The surface that this binder covers is the outer face of several neighboring strands on the target, together with the loop that follows the last of them. The target is a lipocalin-like domain-containing protein from Bacteroidota, and the sequence shown may be only one domain of it. The binder is a minibinder of 65 residues, built from three helices. Every structure and every effect on binding described here was computed, a model's reasonable guess and not a laboratory measurement.

Target sequence: MKKSNVLLGIFALAALGFSSCSSDDDGNSGTLAGTYELDQVNIGTAIDFDQDGDTNTDLTKESGCYDSGKITLNSDGTLTFVKSYVLVDEDLGTSTCASNTFTGTWLIQGQTGSTVVVEATYVDANDDEIMVQLTKQGDKLRYTDVFGQYPNRNGEGGAIYSTGSVEYVFDK

Starting design: MEEFIKANAKDFVERGVTDPIEIYQYYVQYYNMYLKEVKEYNKRVGGLKPVSFEEFIKLMEKYAQ

The predicted pose of the binder on its target:
Amino acid sequence: MKKSNVLLGIFALAALGFSSCSSDDDGNSGTLAGTYELDQVNIGTAIDFDQDGDTNTDLTKESGCYDSGKITLNSDGTLTFVKSYVLVDEDLGTSTCASNTFTGTWLIQGQTGSTVVVEATYVDANDDEIMVQLTKQGDKLRYTDVFGQYPNRNGEGGAIYSTGSVEYVFDK
Amino acid sequence: MEEFIKANAKDFVERGVTDPIEIYQYYVQYYNMYLKEVKEYNKRVGGLKPVSFEEFIKLMEKYAQ
Repeated sequence: MKKSNVLLGIFALAALGFSSCSSDDDGNSGTLAGTYELDQVNIGTAIDFDQDGDTNTDLTKESGCYDSGKITLNSDGTLTFVKSYVLVDEDLGTSTCASNTFTGTWLIQGQTGSTVVVEATYVDANDDEIMVQLTKQGDKLRYTDVFGQYPNRNGEGGAIYSTGSVEYVFDK
Repeated sequence: MEEFIKANAKDFVERGVTDPIEIYQYYVQYYNMYLKEVKEYNKRVGGLKPVSFEEFIKLMEKYAQ
């Protein structure tokens, strides 16, 4: 059985060197700045949440609750995050659309090839400080919640939460 | 807090992740869990300042040995 020591060493090279400094120069940040609208919410299995008989791995095809999602990266290093999502009441088996607007900060953590790694933080509705890693490739900004939750249906058609990786793809 | 970080480092090693971007995604999520754990500790006892993300990663790597 191999230990995973090599994998941890790779992380130390990729991210934490010289790119952890706050930039006083926003010239490079200008290509990242902008508003990115939520375009896809990808999960590892196809589900039929809107109960139309078609399954999808992209939850934006299963619910309109995601339509308002966006993240704005400002050139001054601030951000605004409009989190639009499906809010499930598992006791009742029902769901509704919810949205919260958060503010925070971002910086360029590093770059590997054409992928820019952005480190962002915001304070959520529970006053918890949340760090997120955003990756930029072209006009797309991706965030993957590796311990995520997503809406699903139980065997009786009631709304529940399922656990798994959720990838949010935002498009400029 | 040391035992919390040790447990998470062991959990991460068992996942066998190889992609550097994915490794970073996991470390960010473990750090979010760590920050919440510090907040809960401070409600009862107080006074604990969380380490930076950079120091957290060093501790994760140390305890993965």

The target's site mixes three characters. Its D127, D128 and E129 form an acidic run, with E119 and D145 adding further negative charge. Its I130, M131 and V132 offer a nonpolar strip, and V146 and F147 a second nonpolar patch in the loop. Polar Q109, Q133 and T144 lie among them.

Helix 2 of the binder did most of the work in the starting model. Its Y26, Y30 and M33 packed against the target's F147, joined by R15 from helix 1. V28 and N32 sat along the I130–V132 strip, Y24 reached Q109 and Q133, and K39 met the acidic run. From helix 3, F53 packed on M131. This was the first current lead.

Round 1 tested the replacement V28A, in the middle of helix 2. The modeled complex suggested that V28A, versus the current lead, loosened binding to the target. V28 had packed on the target's M131 and V132, whereas A28 was not placed reliably enough for its contacts to be read. Alanine offers less nonpolar surface, which may be the reason. The lead stayed as it was.

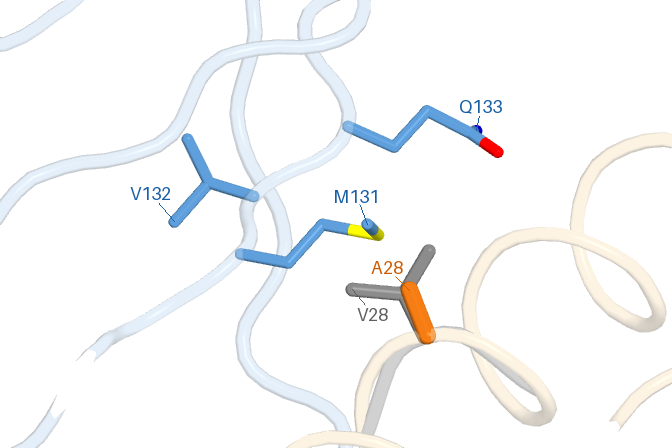
V28A, with the old side chain in gray, the new one in orange and the target's M131, V132 and Q133 in blue, the variant laid onto the earlier design's pose. In every panel, a dashed line is a polar contact in that particular model; the discussion ignores those that don't recur across predictions.

Round 2 paired V17T, in a loop of the binder, with Q29L on helix 2. Predicted consequence of V17T and Q29L: strongly weakened binding. V17 had no steady contact to lose. Q29 had hydrogen-bonded to the target's D145 and packed on V146 and F147, and leucine's side chain cannot form such a hydrogen bond. That probably contributed, though the pair was never separated and the new pose was uncertain. The lead was kept.

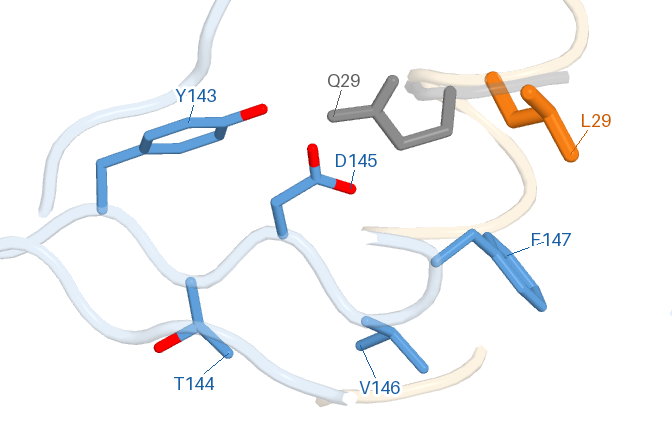
Q29L beside the target's Y143, T144, D145, V146 and F147.

Round 3 tested R15Y, on helix 1. Mutant R15Y; the target binding was predicted to be diminished. R15 had packed on the target's F147. A tyrosine might be expected to suit an aromatic neighbor, but the model did not settle on a position for Y15, and the contacts do not explain the loss. R15 remained in the lead.

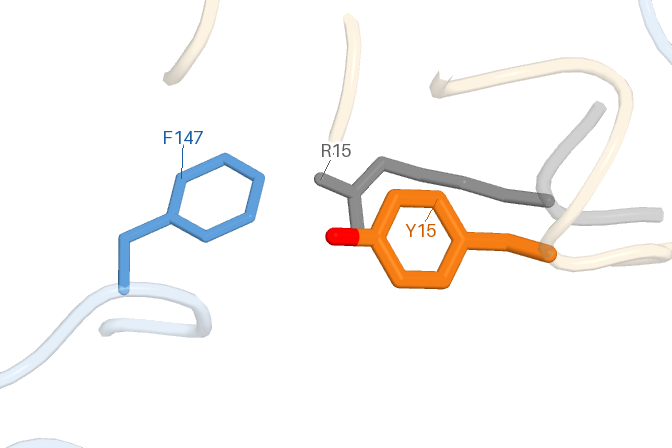
R15Y beside the target's F147.

Round 4 combined Y24Q and Y30T, both on helix 2. The modeled complex suggested that the two together, versus the current lead, loosened binding to the target by a wide margin. Y24 had packed on the target's F11, Q109, V117 and Q133 and hydrogen-bonded to Q109, while Y30 had packed on F147. Both replacements are smaller, so lost contact area is a plausible cause, but the share of each is unknown and neither new side chain was placed with certainty. The lead was unchanged.

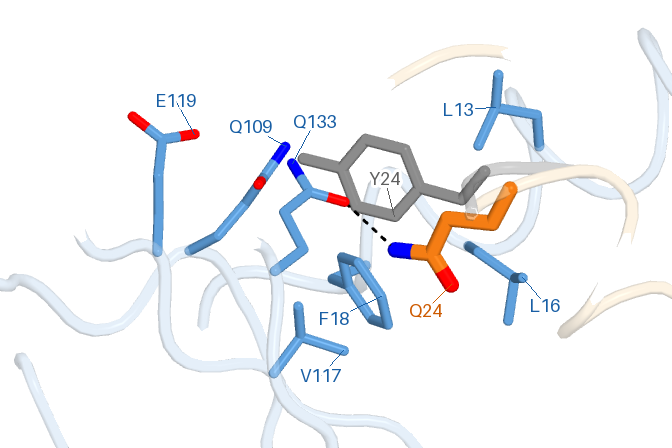
Y24Q beside the target's L13, L16, F18, Q109, V117, E119 and Q133.

Round 5 tested Y26F, which removes only the hydroxyl of a helix 2 tyrosine. Predicted consequence of Y26F: preserved binding, about level with the lead. Y26 had packed on the target's V146 and F147, and F26 did the same. The aromatic ring is probably what matters here, since the hydroxyl made no recorded contact. The pose shifted a little, and the binder's E61 came to rest on the target's L7. With no clear gain, Y26 stayed in the lead.

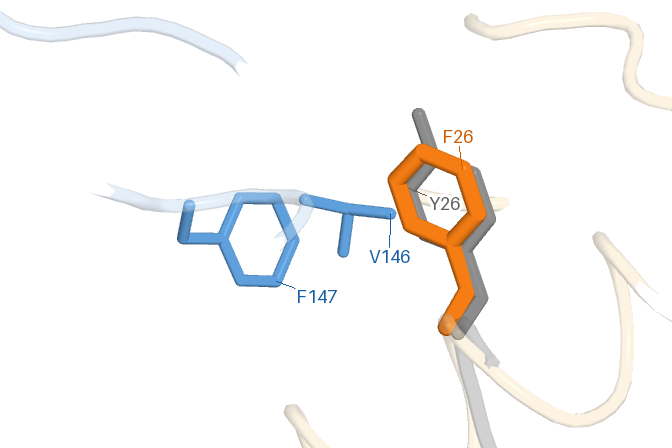
Y26F beside the target's V146 and F147.

Round 6 tested N32M, further along helix 2. Mutant N32M; the target binding was predicted to be diminished. N32 had packed on the target's I130 and M131, and its side chain had hydrogen-bonded to the backbone of M131. Methionine could suit the nonpolar neighbors but cannot replace that hydrogen bond, a likely reason for the loss, although M32 had no dependable position in the model. N32 was retained.

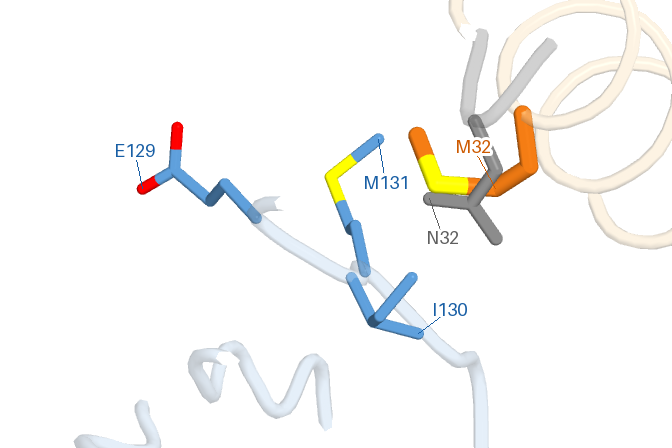
N32M beside the target's E129, I130 and M131.

Round 7 brought together Y26F and V28F. The modeled complex suggested that the pair, versus the current lead, loosened binding to the target severely. Y26 had packed on the target's V146 and F147, and V28 on M131 and V132; the new contacts could not be read. Because Y26F alone had been close to neutral, suspicion falls on V28F or on the combination. Phenylalanine is much larger than valine and may simply not fit. The lead stood.

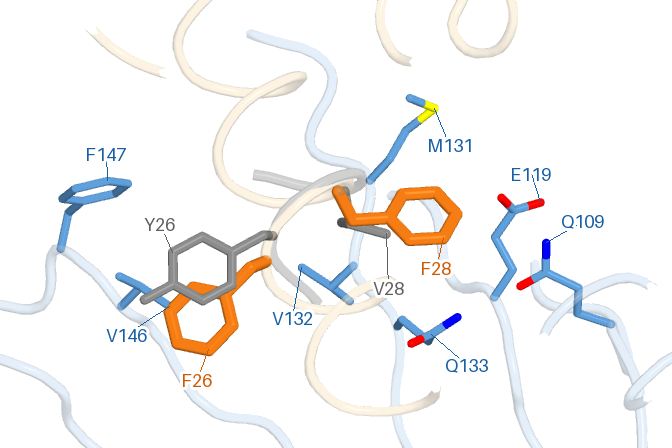
V28F and Y26F beside the target's Q109, E119, M131, V132, Q133, V146 and F147.

Round 8 paired I23V with Q29D, both on helix 2. Predicted consequence of I23V and Q29D: weakened binding. I23 had no steady contact with the target. Q29 had hydrogen-bonded to the target's D145 and packed on V146 and F147, and an aspartate there would bring one negative charge toward another. Repulsion is a fair inference, but the model left D29 poorly defined and the two changes were not tested apart. Neither was carried forward.

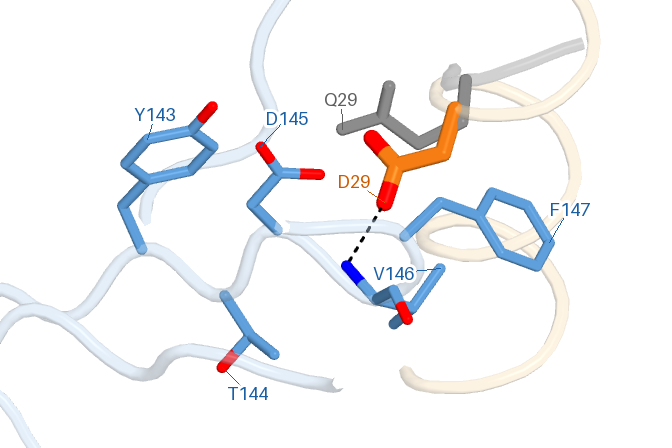
Q29D beside the target's Y143, T144, D145, V146 and F147.

Round 9 tested K39R, near the end of helix 2. Mutant K39R; the target binding was predicted to be diminished. K39 had formed a salt bridge with the target's D128, and its side chain had hydrogen-bonded to the backbone of N126 and D127. Arginine keeps the positive charge, so charge alone evidently does not satisfy this spot. Without a trustworthy pose for R39, the contacts say no more. K39 stayed.

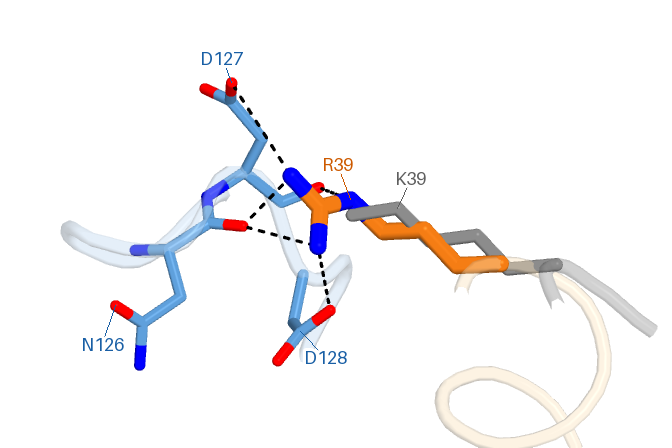
K39R beside the target's N126, D127 and D128.

Round 10 joined V28G on helix 2 with A64L near the end of helix 3. The modeled complex suggested that the two, versus the current lead, loosened binding to the target. V28 had packed on the target's M131 and V132, and glycine has no side chain to do so, which may account for much of the loss. A64 had made only a marginal contact with the target's N5, and L64 could not be located securely. The lead remained the same.

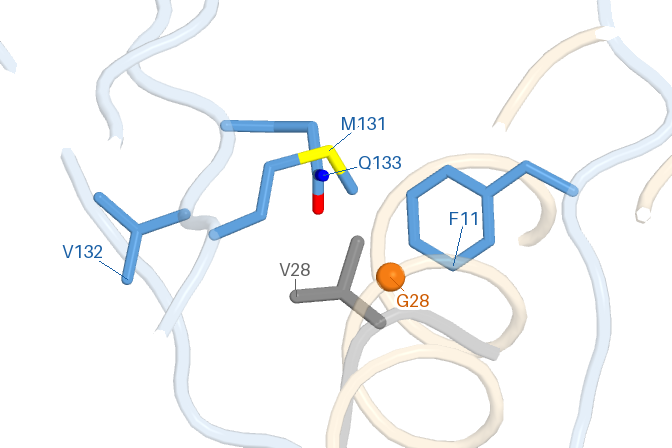
V28G beside the target's F11, M131, V132 and Q133.

Round 11 tested Y24R, on helix 2. Predicted consequence of Y24R: strengthened binding. Y24 had packed on the target's F11, Q109, V117 and Q133, with a hydrogen bond to Q109. R24 kept the packing on Q109 and Q133, hydrogen-bonded to Q133 and formed a salt bridge with E119. Pairing a positive charge with that acid is the likely benefit. The pose also shifted, placing the binder's Q25 against the target's T144. Y24R entered the current lead.

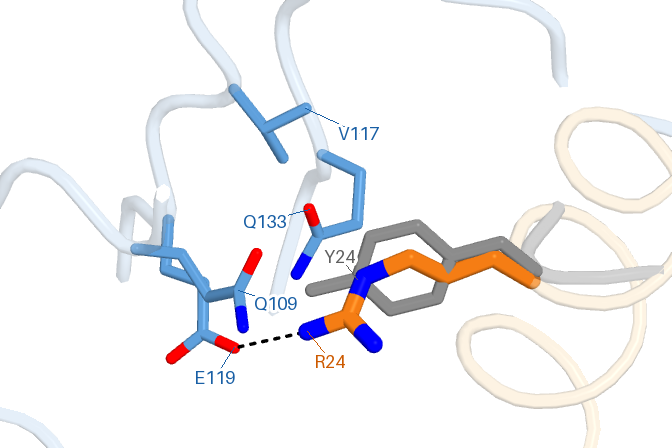
Y24R beside the target's Q109, V117, E119 and Q133, the old binder laid onto the new pose.

Round 12 combined E2L on helix 1 with Y26D on helix 2. Mutant E2L with Y26D; the target binding was predicted to be diminished. E2's slight contact with the target's M1 disappeared. Y26 had packed on V146 and F147, while D26 only grazed V146. A small charged side chain is a poor partner for that nonpolar patch, a probable cause. In the shifted pose the binder's I21 packed on T115 and its backbone hydrogen-bonded to Q133, but this did not compensate. The lead held.

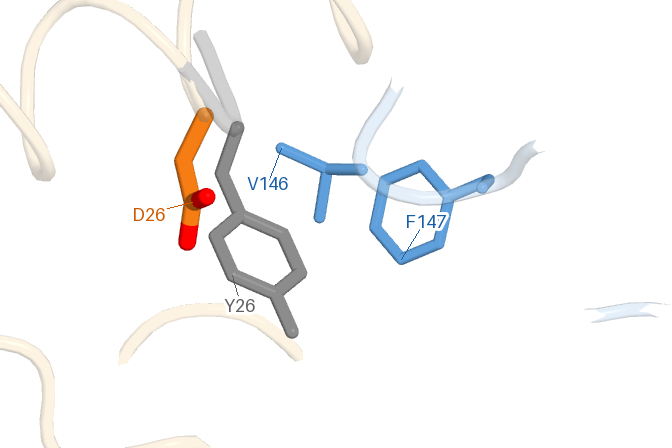
Y26D beside the target's V146 and F147.

Round 13 tested N32W, returning to position 32. The modeled complex suggested that N32W, versus the current lead, loosened binding to the target greatly. N32 had packed on the target's I130 and M131 and hydrogen-bonded through its side chain to the backbone of M131. Tryptophan is far bulkier, and crowding may have displaced that arrangement; no clear placement of W32 emerged to confirm it. N32 was kept.

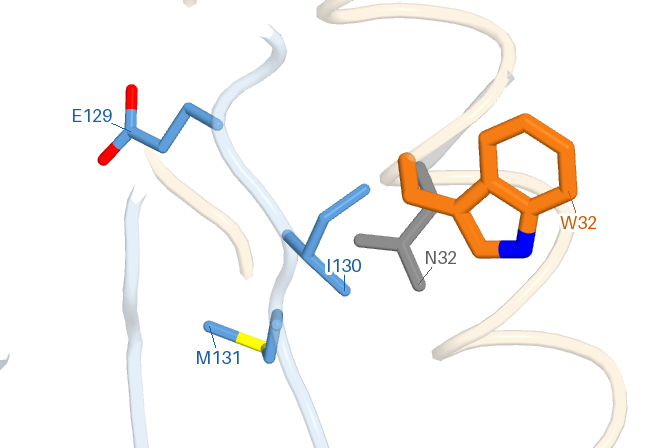
N32W beside the target's E129, I130 and M131, the variant laid onto the earlier design's pose.

Round 14 paired E2R on helix 1 with L35K on helix 2. Predicted consequence of E2R and L35K: strengthened binding. E2 had barely met the target's M1, and R2 held no steady contact. L35 had only skimmed the target's E129, whereas K35 formed a salt bridge with it and a side-chain hydrogen bond to its backbone. Opposite charges make L35K the more visible contributor, though the pair was not separated. The pose moved: I21's backbone hydrogen-bonded to the target's Q133, and Q25 lost its packing on T144. Both replacements joined the lead.

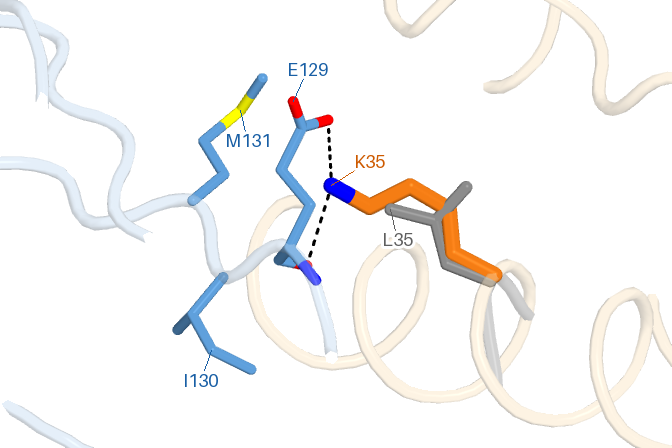
L35K beside the target's E129, I130 and M131, the old binder laid onto the new pose.

Round 15 tested K39W, at the position examined in round 9. Mutant K39W; the target binding was predicted to be diminished. K39 had bonded to the backbone of the target's N126 and D127 and paired its charge with D128. W39 merely brushed D128 in a shifted pose. Tryptophan carries no positive charge to offer this acidic run, which probably explains the loss. K39 stayed in the lead.

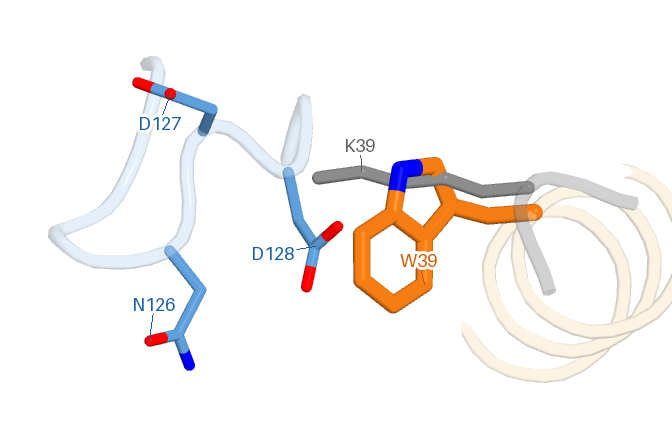
K39W beside the target's N126, D127 and D128.

Round 16 combined F53L and I57R, both on helix 3. The modeled complex suggested that the two, versus the current lead, loosened binding to the target drastically. F53 had packed on the target's M131, while L53 made only faint contact with M131 and E119. Losing the larger aromatic surface may have hurt. Residue 57 had no steady contact in the lead or the variant, so its part is unclear. The binder's Q29 gained packing on D145, without rescuing the design. The lead was untouched.

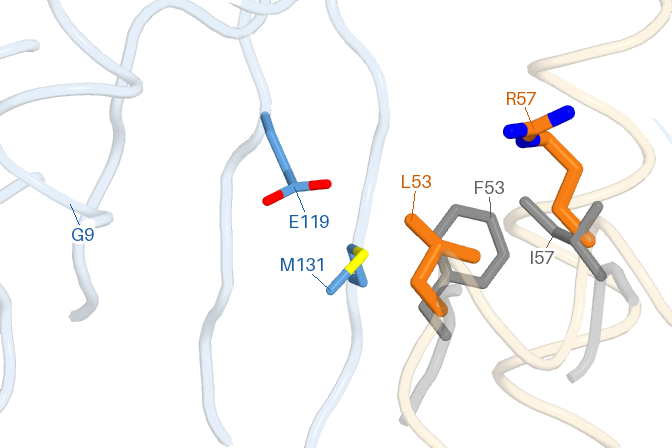
F53L and I57R beside the target's G9, E119 and M131.

Round 17 paired N8L on helix 1 with Q25R on helix 2. Predicted consequence of N8L and Q25R: strengthened binding. Position 8 had no steady contact before or after. Q25 had lightly touched the target's Q133, T144 and V146; R25 packed on all three and hydrogen-bonded to Q133. Its longer, polar side chain plausibly helped, but the pair was not split. The pose shifted as well: Q29 gained packing on D145 and side-chain hydrogen bonds to the backbone of T144 and V146, while R24's packing on Q133, Q29's on V146 and Y31's on M131 were lost. Both replacements were taken into the lead.

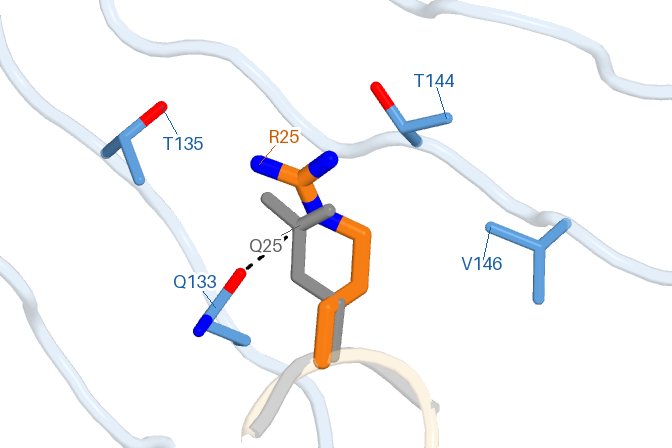
Q25R beside the target's Q133, T135, T144 and V146, the old binder laid onto the new pose.

That lead was the best design overall, predicted to bind far better than the start. It carries E2R, N8L, Y24R, Q25R and L35K.

Final design: MREFIKALAKDFVERGVTDPIEIRRYYVQYYNMYKKEVKEYNKRVGGLKPVSFEEFIKLMEKYAQ

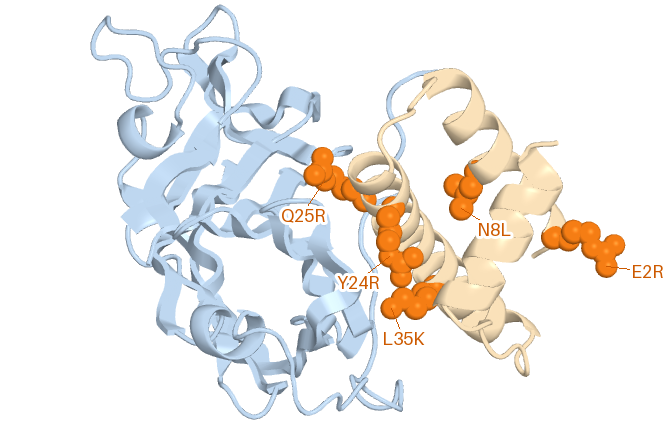
The whole final complex, with the target in pale blue, the binder in pale orange and the side chains that differ from the start as orange spheres.

Taken together, the predictions favor a binder whose second helix carries the interface and matches each part of this surface. Toward the target's acids they favor positive charge: arginine at 24 for E119, lysine at 39 for D128 and, with less certainty because E2R came with it, lysine at 35 for E129. Position 39 appears particular, since even arginine scored as a loss. Arginine at 25 looks useful beside Q133 and T144, with the same doubt because of N8L.

Against V146 and F147 they favor an aromatic ring at 26, where tyrosine and phenylalanine were nearly equal. Along I130–V132 they favor valine at 28, with smaller side chains doing worse and phenylalanine suspect, and asparagine at 32, whose hydrogen bond to the backbone of M131 neither methionine nor tryptophan can be expected to replace in kind. Glutamine at 29, arginine at 15 and phenylalanine at 53 are best left alone, although the evidence at 29 and 53 comes only from paired replacements.

What to avoid, on the same evidence, is negative charge near D145 or the V146–F147 patch, loss of the positive charge facing D128, and bulk forced into the places held by V28 and N32.